Student: A glutamate on one of the target's loops meets both the framework and CDR3 of this nanobody. The target is a helicase-associated domain-containing protein from Streptomycetaceae, possibly just one domain of it.

Target: MVYCIEKLGRGSGAFERGVAALAQYKNRASSLTAPRSHVEHLEDRTEVKLGVFLSNTKSRRAKLTEDKLQALADLGLHWP

Starting nanobody: EVQLVESGGGLVQAGGSLRLSCVASGIPLSRGLLAWYRQPPGNERDWVATIVLSLEIYADSVKGRFTVSRDNAKNTLYLQMNSLEPEDTATYYCWDRTNNIWGQGTLVTVSS

Modelled complex:
Amino acid sequence: MVYCIEKLGRGSGAFERGVAALAQYKNRASSLTAPRSHVEHLEDRTEVKLGVFLSNTKSRRAKLTEDKLQALADLGLHWP
Amino acid sequence: EVQLVESGGGLVQAGGSLRLSCVASGIPLSRGLLAWYRQPPGNERDWVATIVLSLEIYADSVKGRFTVSRDNAKNTLYLQMNSLEPEDTATYYCWDRTNNIWGQGTLVTVSS
Repeated sequence: MVYCIEKLGRGSGAFERGVAALAQYKNRASSLTAPRSHVEHLEDRTEVKLGVFLSNTKSRRAKLTEDKLQALADLGLHWP
Repeated sequence: EVQLVESGGGLVQAGGSLRLSCVASGIPLSRGLLAWYRQPPGNERDWVATIVLSLEIYADSVKGRFTVSRDNAKNTLYLQMNSLEPEDTATYYCWDRTNNIWGQGTLVTVSS
């Protein structure tokens, strides 16, 4: 499912976990580009499908609030 | 240009409470990807808590005892530590995950 629903979890925490996973990946890999199949493990043992998060967030960026867009931009993630 | 400064550490007896502060500059805390870590004497840094926008997540060892919060007007992240145990003795660090910047740390010593 690549549209209409945020698949990292409607309700609390899914976007935030995606952002945390992206930051963790960037710090380790020095890259914002991850394979679609990439899974990142957070400190609380949550698994985040980071490749899916990146693809879905790009597709749905028009629906993101400004603070969420800015959190991504602070990590260097920006789509023209 | 992100800078983090921790404070509030000290000596406290078991069962007591402390509140740590982490003052951030160079990034608005409302967008911050911040975490608390701690390093017990002679050990590796251990994760304590993470705050991302409105999400708070905690290590199992501190759940129910520690609470992270922030004051966006003061650009400050807090760690409220209750029911402290000697095992909580450590230097506590604030970490900006976005820029990979650590504070200098603040020492918490919990005596039995």

How does the binder sit around that glutamate?

Tutor: The structures and binding changes here are all computed predictions, not observations. Numbering runs sequentially along each chain, with no antibody scheme. The glutamate is the target's Glu43, which meets the binder's Tyr37, Trp47 and Arg97. Nearby, the binder's Asp60 forms a salt bridge with the target's Arg45, while the CDRs reach helices spanning Phe15 to Asn27 and Asp67 to Leu75. Each variant is compared with its parent, the best design so far.

Student: Is there any binding penalty from changing the binder's Ile27 to Arg, Val52 to Asn and Ile57 to Tyr?

Tutor: Yes, a large predicted penalty. In the parent, Val52 of CDR2 rests against the target's Glu16 and Val19, Ile57 lies against its Asp44, and Ile27 of CDR1 has no lasting contact. The variant finds no reliable binding arrangement. A polar Asn may suit Val19 poorly, but the substitutions cannot be separated.

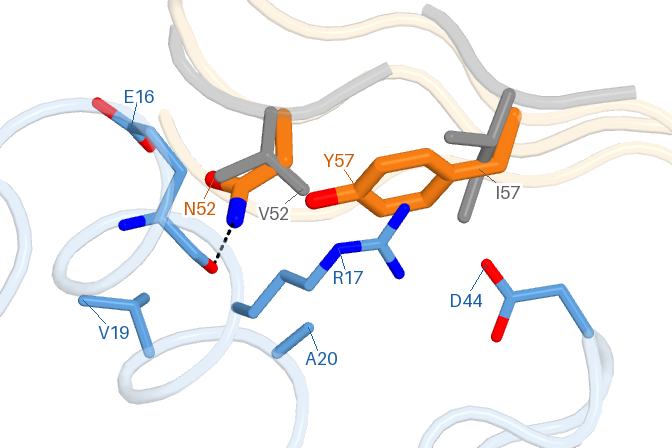
Val52 to Asn and Ile57 to Tyr near the target's Glu16, Val19 and Asp44, with old side chains gray, new ones orange and target residues blue. Dashes in these pictures mark polar contacts in a single prediction; some don't hold up in repeat predictions, and the text doesn't count them.

Student: Does the variant with Ile27 to Val, Val52 to Pro and Leu53 to Ile enhance binding?

Tutor: No, predicted binding falls sharply. Leu53 in CDR2 normally spans both helices, touching the target's Phe15, Glu16 and Ala71, but this variant has no dependable placement. Pro restricts the backbone and Ile branches closer to it than Leu does, so either might distort the loop.

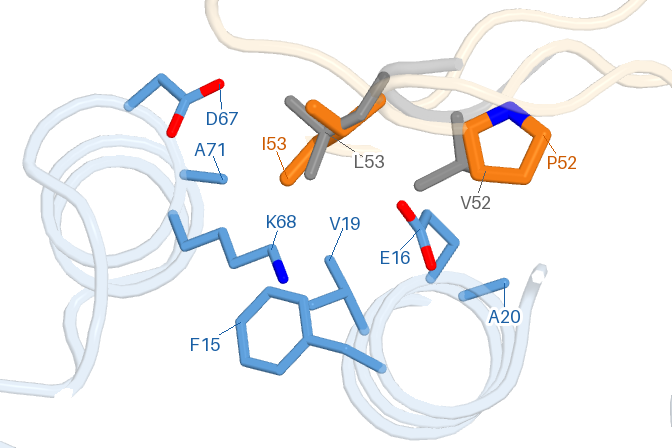
Leu53 to Ile and Val52 to Pro, overlaid on the parent's pose near the target's Phe15, Val19 and Ala71.

Student: For binding, is Ser54 to Asn an improvement or a regression?

Tutor: Neither; it is predicted to perform on par. Ser54 in CDR2 hydrogen-bonds to the target's Glu16, whereas Asn only grazes it. That bond seems to contribute little. The parent stays.

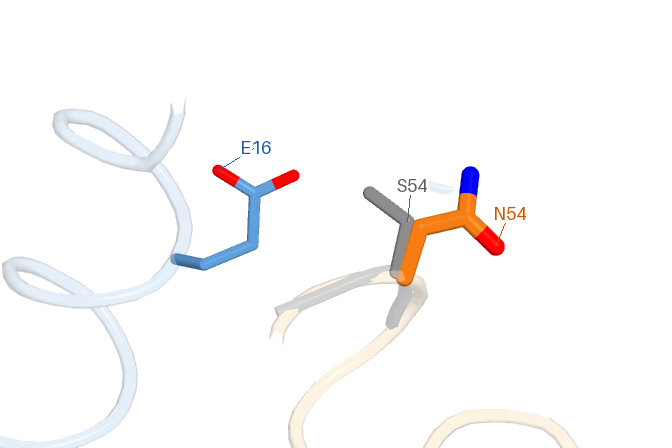
Ser54 to Asn beside the target's Glu16.

Student: Can I order Arg31 to Asn without worrying about losing binding?

Tutor: No, binding is expected to drop steeply. Arg31 in CDR1 lies against the target's Gln70, and with Asn the complex becomes uncertain. The shorter, polar side chain may offer that helix too little packing surface.

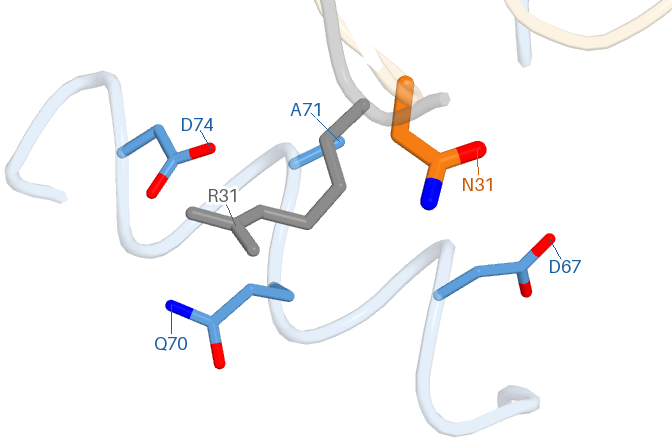
Arg31 to Asn, overlaid on the parent's pose near the target's Asp67, Gln70 and Asp74.

Student: Any binding penalty from Ile27 to His?

Tutor: None is predicted, and no bonus either. Neither side chain keeps in contact with the target, which probably explains the indifference. Ile stays.

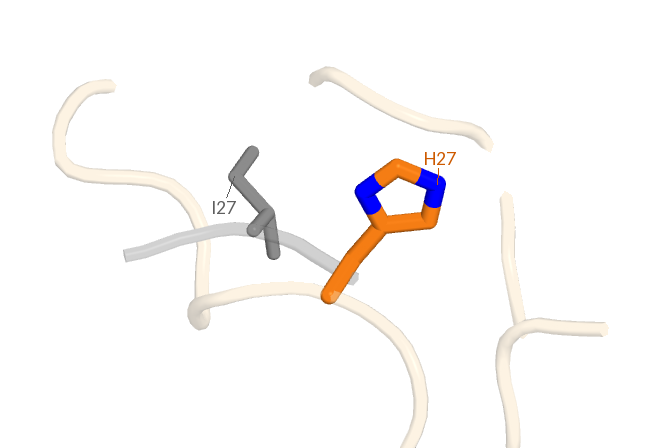
Ile27 to His, with the old binder overlaid on the new pose and no target residue close enough to draw.

Student: Does Leu55 to Trp enhance binding?

Tutor: No, it reduces predicted binding. Leu55 in CDR2 sits against the target's Glu16 and Arg17. Trp keeps both and reaches Gly13, but the binder's Asp60 loses its salt bridge to the target's Arg45. The bulky ring may shift the binder, trading a charge pair for local packing.

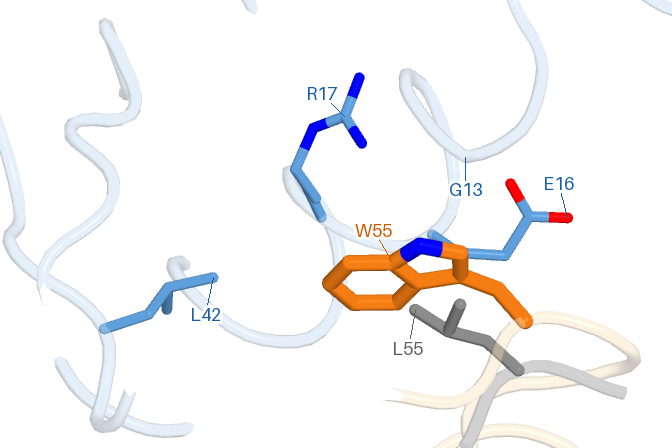
Leu55 to Trp beside the target's Gly13, Glu16 and Arg17.

Student: Taken together, are Leu33 to Ile, Leu53 to Thr and Arg97 to Gly an improvement or a regression?

Tutor: A large regression in predicted binding. In the parent, Leu33 of CDR1 brushes the target's Ala23, while Arg97 of CDR3 hydrogen-bonds to Gln24, bonds through its backbone to Asn27 and forms a salt bridge with Glu43. The variant has no trustworthy fit. Gly removes that charge and Thr shrinks the side chain spanning the helices, so there are several suspects.

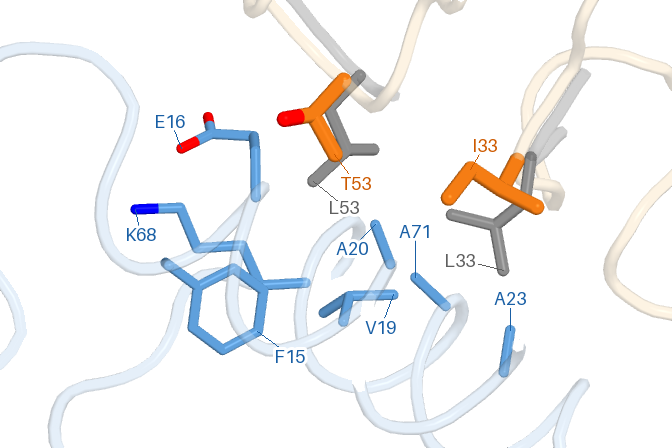
Leu53 to Thr and Leu33 to Ile, overlaid on the parent's pose near the target's Phe15, Ala23 and Ala71.

Student: Can I order a variant with Ile27 to Phe, Val52 to Pro and Leu53 to Arg and keep binding?

Tutor: No, binding is expected to be far weaker. No convincing arrangement replaces the CDR2 contacts with the target's Phe15, Val19 and Ala71. Arg puts a charge against largely nonpolar surface, though Pro could equally be responsible.

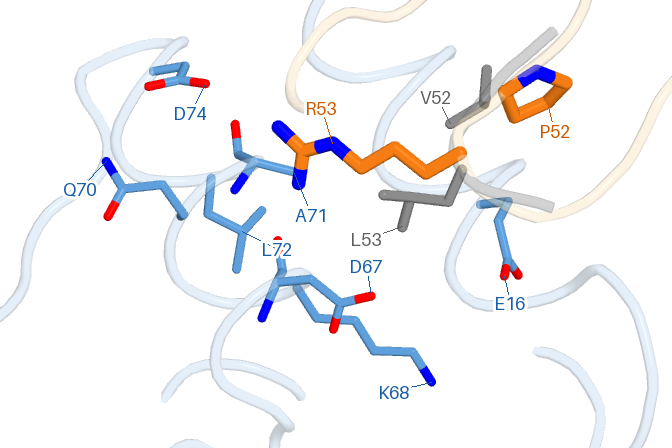
Leu53 to Arg and Val52 to Pro, overlaid on the parent's pose near the target's Glu16, Lys68 and Ala71.

Student: Any binding penalty from Leu53 to Ala alone?

Tutor: Yes, a severe one is predicted. Trimming this side chain is enough to leave the binder's placement unresolved. Ala presumably cannot fill the space between the target's Phe15 and Ala71. A need for Leu's size and shape would also fit the variants containing Ile, Thr and Arg here.

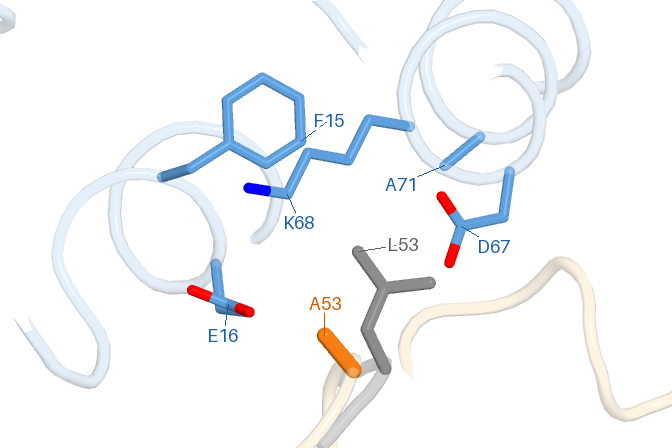
Leu53 to Ala, overlaid on the parent's pose near the target's Phe15, Glu16 and Ala71.

Student: Does Thr50 to Ala enhance binding?

Tutor: No, modelled binding is reduced. Thr50 in CDR2 only skims the target's Glu43, and Ala loses even that. So faint a contact hardly explains the result; Thr may also support the binder's own structure.

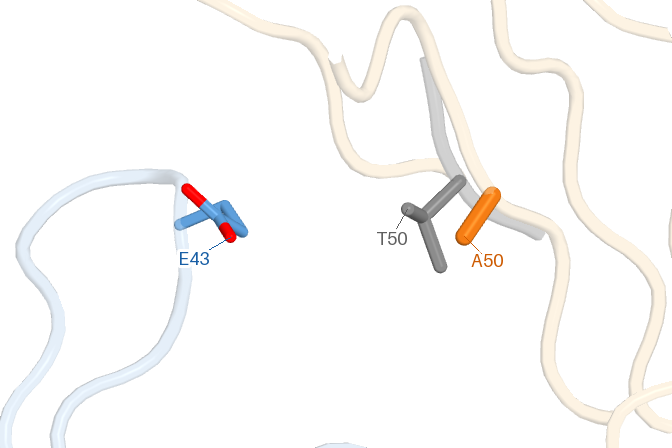
Thr50 to Ala near the target's Glu43.

Student: Is the variant with Thr50 to Tyr, Leu55 to Asn and Thr98 to Trp an improvement or a regression?

Tutor: A major regression in predicted binding. The parent's Thr98, in CDR3, nestles against the target's Asp74 and Leu75, but the variant has no clear way to dock. Large rings replacing both threonines could crowd the interface, and Asn gives up Leu55's nonpolar surface. None can be singled out.

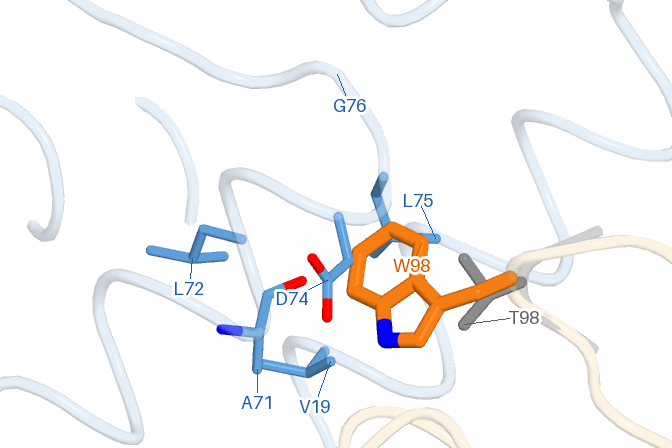
Thr98 to Trp, overlaid on the parent's pose near the target's Asp74 and Leu75.

Student: Can I order Arg31 to Ile, Leu33 to Phe and Arg97 to Asn together without losing binding?

Tutor: Yes, predicted binding holds steady. Ile31 keeps the target's Gln70 and adds Ala71, and Phe33 covers Ala20 and Ala23. Asn97 gives up the Glu43 salt bridge but touches Ala23 and hydrogen-bonds to Asn27 and the backbone of Gln24. The binder's Asn100 also settles against Asn27. These gains may offset the lost bridge, and evidently neither arginine is indispensable. The parent is unchanged.

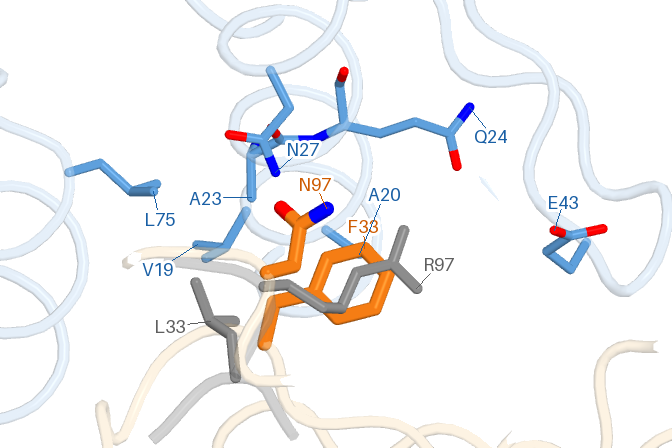
Arg97 to Asn and Leu33 to Phe near the target's Ala20, Ala23, Asn27 and Glu43.

Student: Any binding penalty from Val52 to Lys?

Tutor: Yes, a heavy predicted penalty. The target's Glu16 might look like a partner for Lys, yet no credible complex emerges. Val also contacts Val19, so I infer that this spot needs compact nonpolar packing, which would fit the Asn and Pro variants too.

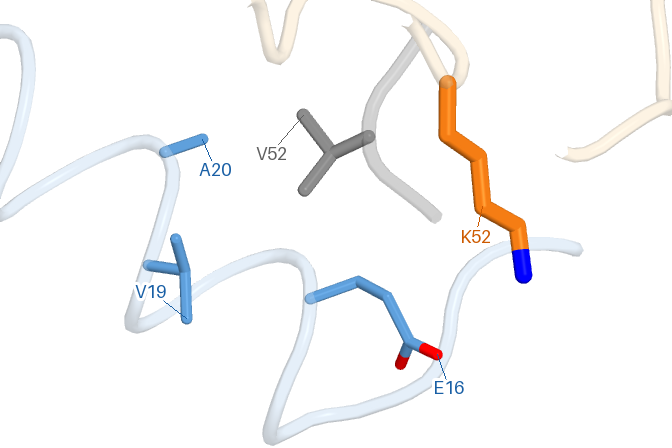
Val52 to Lys beside the target's Glu16, Val19 and Ala20.

Student: Does combining Leu33 to Phe, Val52 to Trp and Arg97 to Gly enhance binding?

Tutor: No, computed binding is greatly reduced, and the binder's position becomes doubtful. Phe33 is tolerated in another combination, but here it shares the target's helix around Val19 with a bulky Trp, while Gly removes the side chain reaching Gln24 and Glu43. Crowding and lost bonds are both plausible causes.

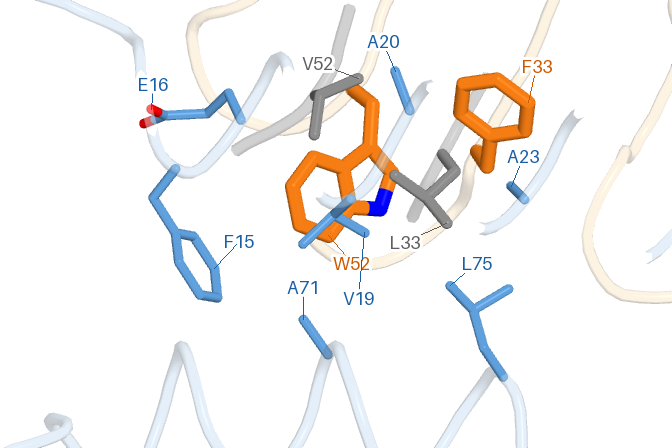
Val52 to Trp and Leu33 to Phe near the target's Val19, Ala20 and Ala23.

Student: Is Asn100 to Asp an improvement or a regression?

Tutor: Neither; predicted binding is about level. Asn100 in CDR3 makes only glancing contact with the target's Asn27, and Asp makes no persistent contact, so little seems to be at stake. Asn stays.

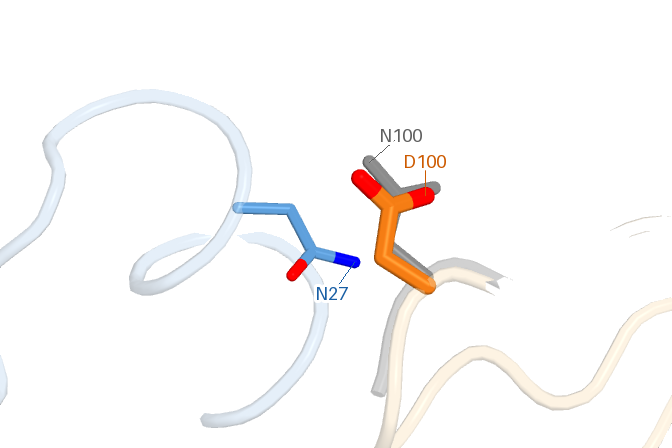
Asn100 to Asp near the target's Asn27.

Student: Can I order Arg31 to Gln without worrying about binding?

Tutor: No, a large drop is predicted. Arg's contact with the target's Gln70 gives way to an unsettled complex, as with Asn. Since Ile is tolerated in a combination, packing surface may matter more here than charge, and amides may supply it poorly.

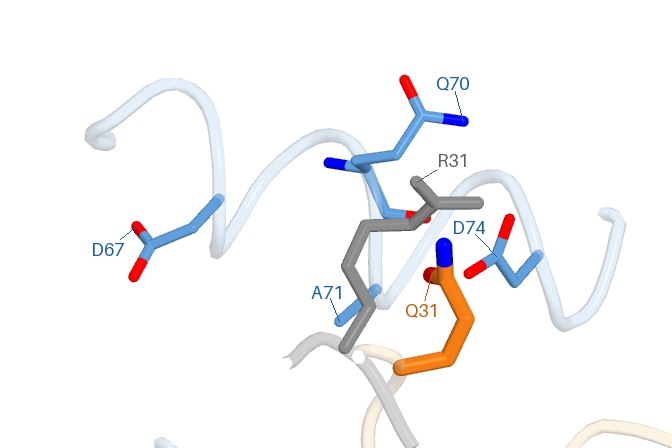
Arg31 to Gln, overlaid on the parent's pose near the target's Gln70, Ala71 and Asp74.

Student: Any binding penalty from Arg31 to His, Leu33 to Val and Ile57 to Met?

Tutor: None; it is a large predicted bonus, and this variant becomes the parent. His31 lies against the target's Asp67 and Ala71 as well as Gln70. Val33 fits against Val19, Ala20 and Ala23, where Leu only grazed Ala23. Met57 exchanges firm contact with Asp44 for light touches on Arg17, Ala20, Leu42 and Asp44, and the binder's Leu53 gains Lys68. A flat ring and a compact nonpolar side chain may seat CDR1 more closely on the helices, but no single substitution can take the credit.

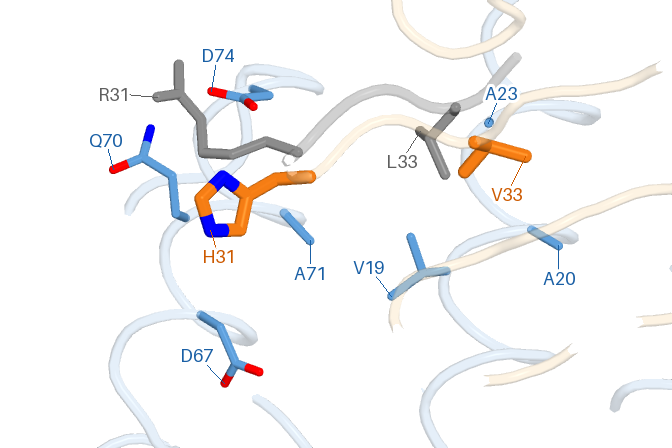
Arg31 to His and Leu33 to Val near the target's Val19, Ala20, Ala23, Asp67, Gln70 and Ala71.

Student: On that parent, does Arg97 to Lys enhance binding?

Tutor: Yes, it enhances predicted binding, and Lys is carried forward. It keeps the salt bridge with the target's Glu43 and the backbone hydrogen bond to Asn27, but loses Arg's packing against Ala23 and Gln24 and the hydrogen bond to Gln24. The contacts don't explain the gain, though a slimmer charged tip may fit more easily.

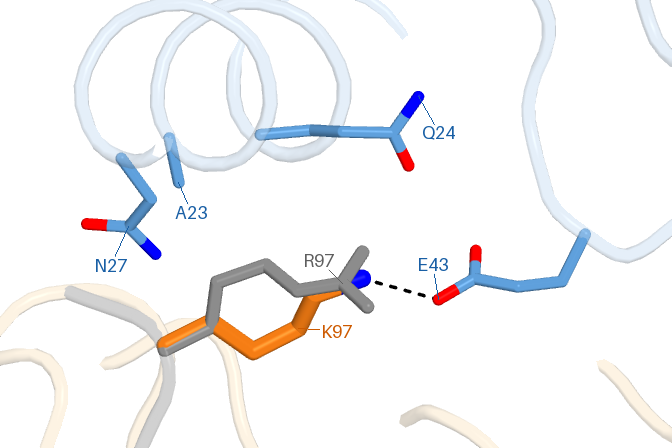
Arg97 to Lys near the target's Ala23, Gln24, Asn27 and Glu43.

Student: Is the variant with Ser54 to Trp, Lys97 to Pro and Thr98 to Ser an improvement or a regression?

Tutor: A regression in predicted binding. Where Ser54 now only brushes the target's Glu16, Trp hydrogen-bonds to it and also reaches Arg10 and Gly13. Ser98 keeps Thr's contacts. Pro97 touches Ala23, but with no charge or backbone NH it loses the bonds to Glu43 and Asn27.

Elsewhere, the binder's His31 gains a backbone hydrogen bond to Asp74, its Leu53 touches Ala71 and its Trp95 meets Asn27. However, His31 leaves the target's Asp67 and Ala71, and Val33 leaves Ala20. The losses may outweigh the additions, though the blame cannot be assigned to one substitution.

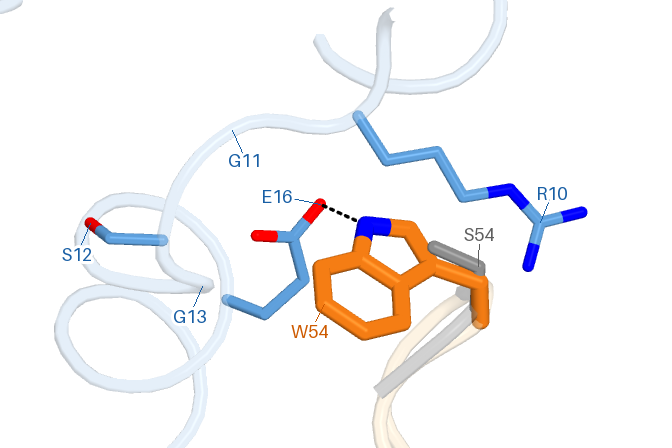
Ser54 to Trp beside the target's Arg10, Gly13 and Glu16.

Student: Which design comes out best overall?

Tutor: The one carrying Arg31 to His, Leu33 to Val, Ile57 to Met and Arg97 to Lys. It is predicted to bind far better than the start, with a confidently modelled interface.

Its sequence is: EVQLVESGGGLVQAGGSLRLSCVASGIPLSHGVLAWYRQPPGNERDWVATIVLSLEMYADSVKGRFTVSRDNAKNTLYLQMNSLEPEDTATYYCWDKTNNIWGQGTLVTVSS

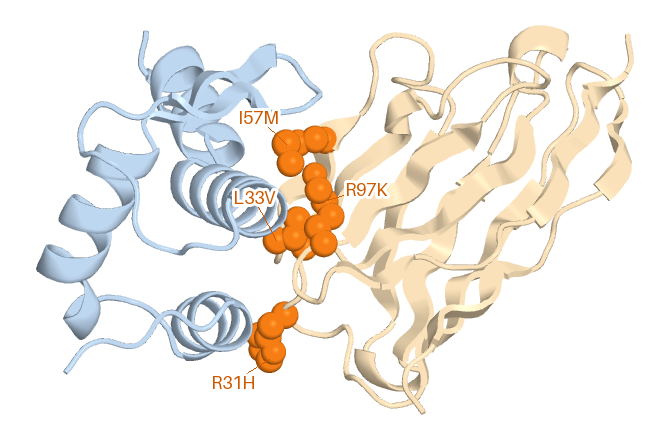
The whole final complex, with the target pale blue, the binder pale orange and side chains that differ from the start as orange spheres.

Student: So what does this target want from a binder?

Tutor: The predictions favor close, moderately sized packing against its helices. Keep the binder's Val52 against Glu16 and Val19, Leu53 between Phe15 and Lys68, Leu55 by Arg17, and Thr98 against Asp74 and Leu75. In CDR1 they favor His31 along Asp67, Gln70 and Ala71, with a small nonpolar Val33 over Val19, Ala20 and Ala23, a pair supported only together with Met57.

Around the target's Glu43 and Arg45, the favored design has charged partners in Lys97 and Asp60, with Tyr37 hydrogen-bonding to Glu43 and Trp47 lying against it, although only position 97 among these is varied. Binder positions 27, 54 and 100 tolerate the single substitutions tried.

The predictions argue against amides at 31, Lys at 52, Ala at 50 or 53, and Trp at 55. Above all, they favor additions that preserve the existing fit, since a larger side chain can touch more of the target while weakening predicted binding.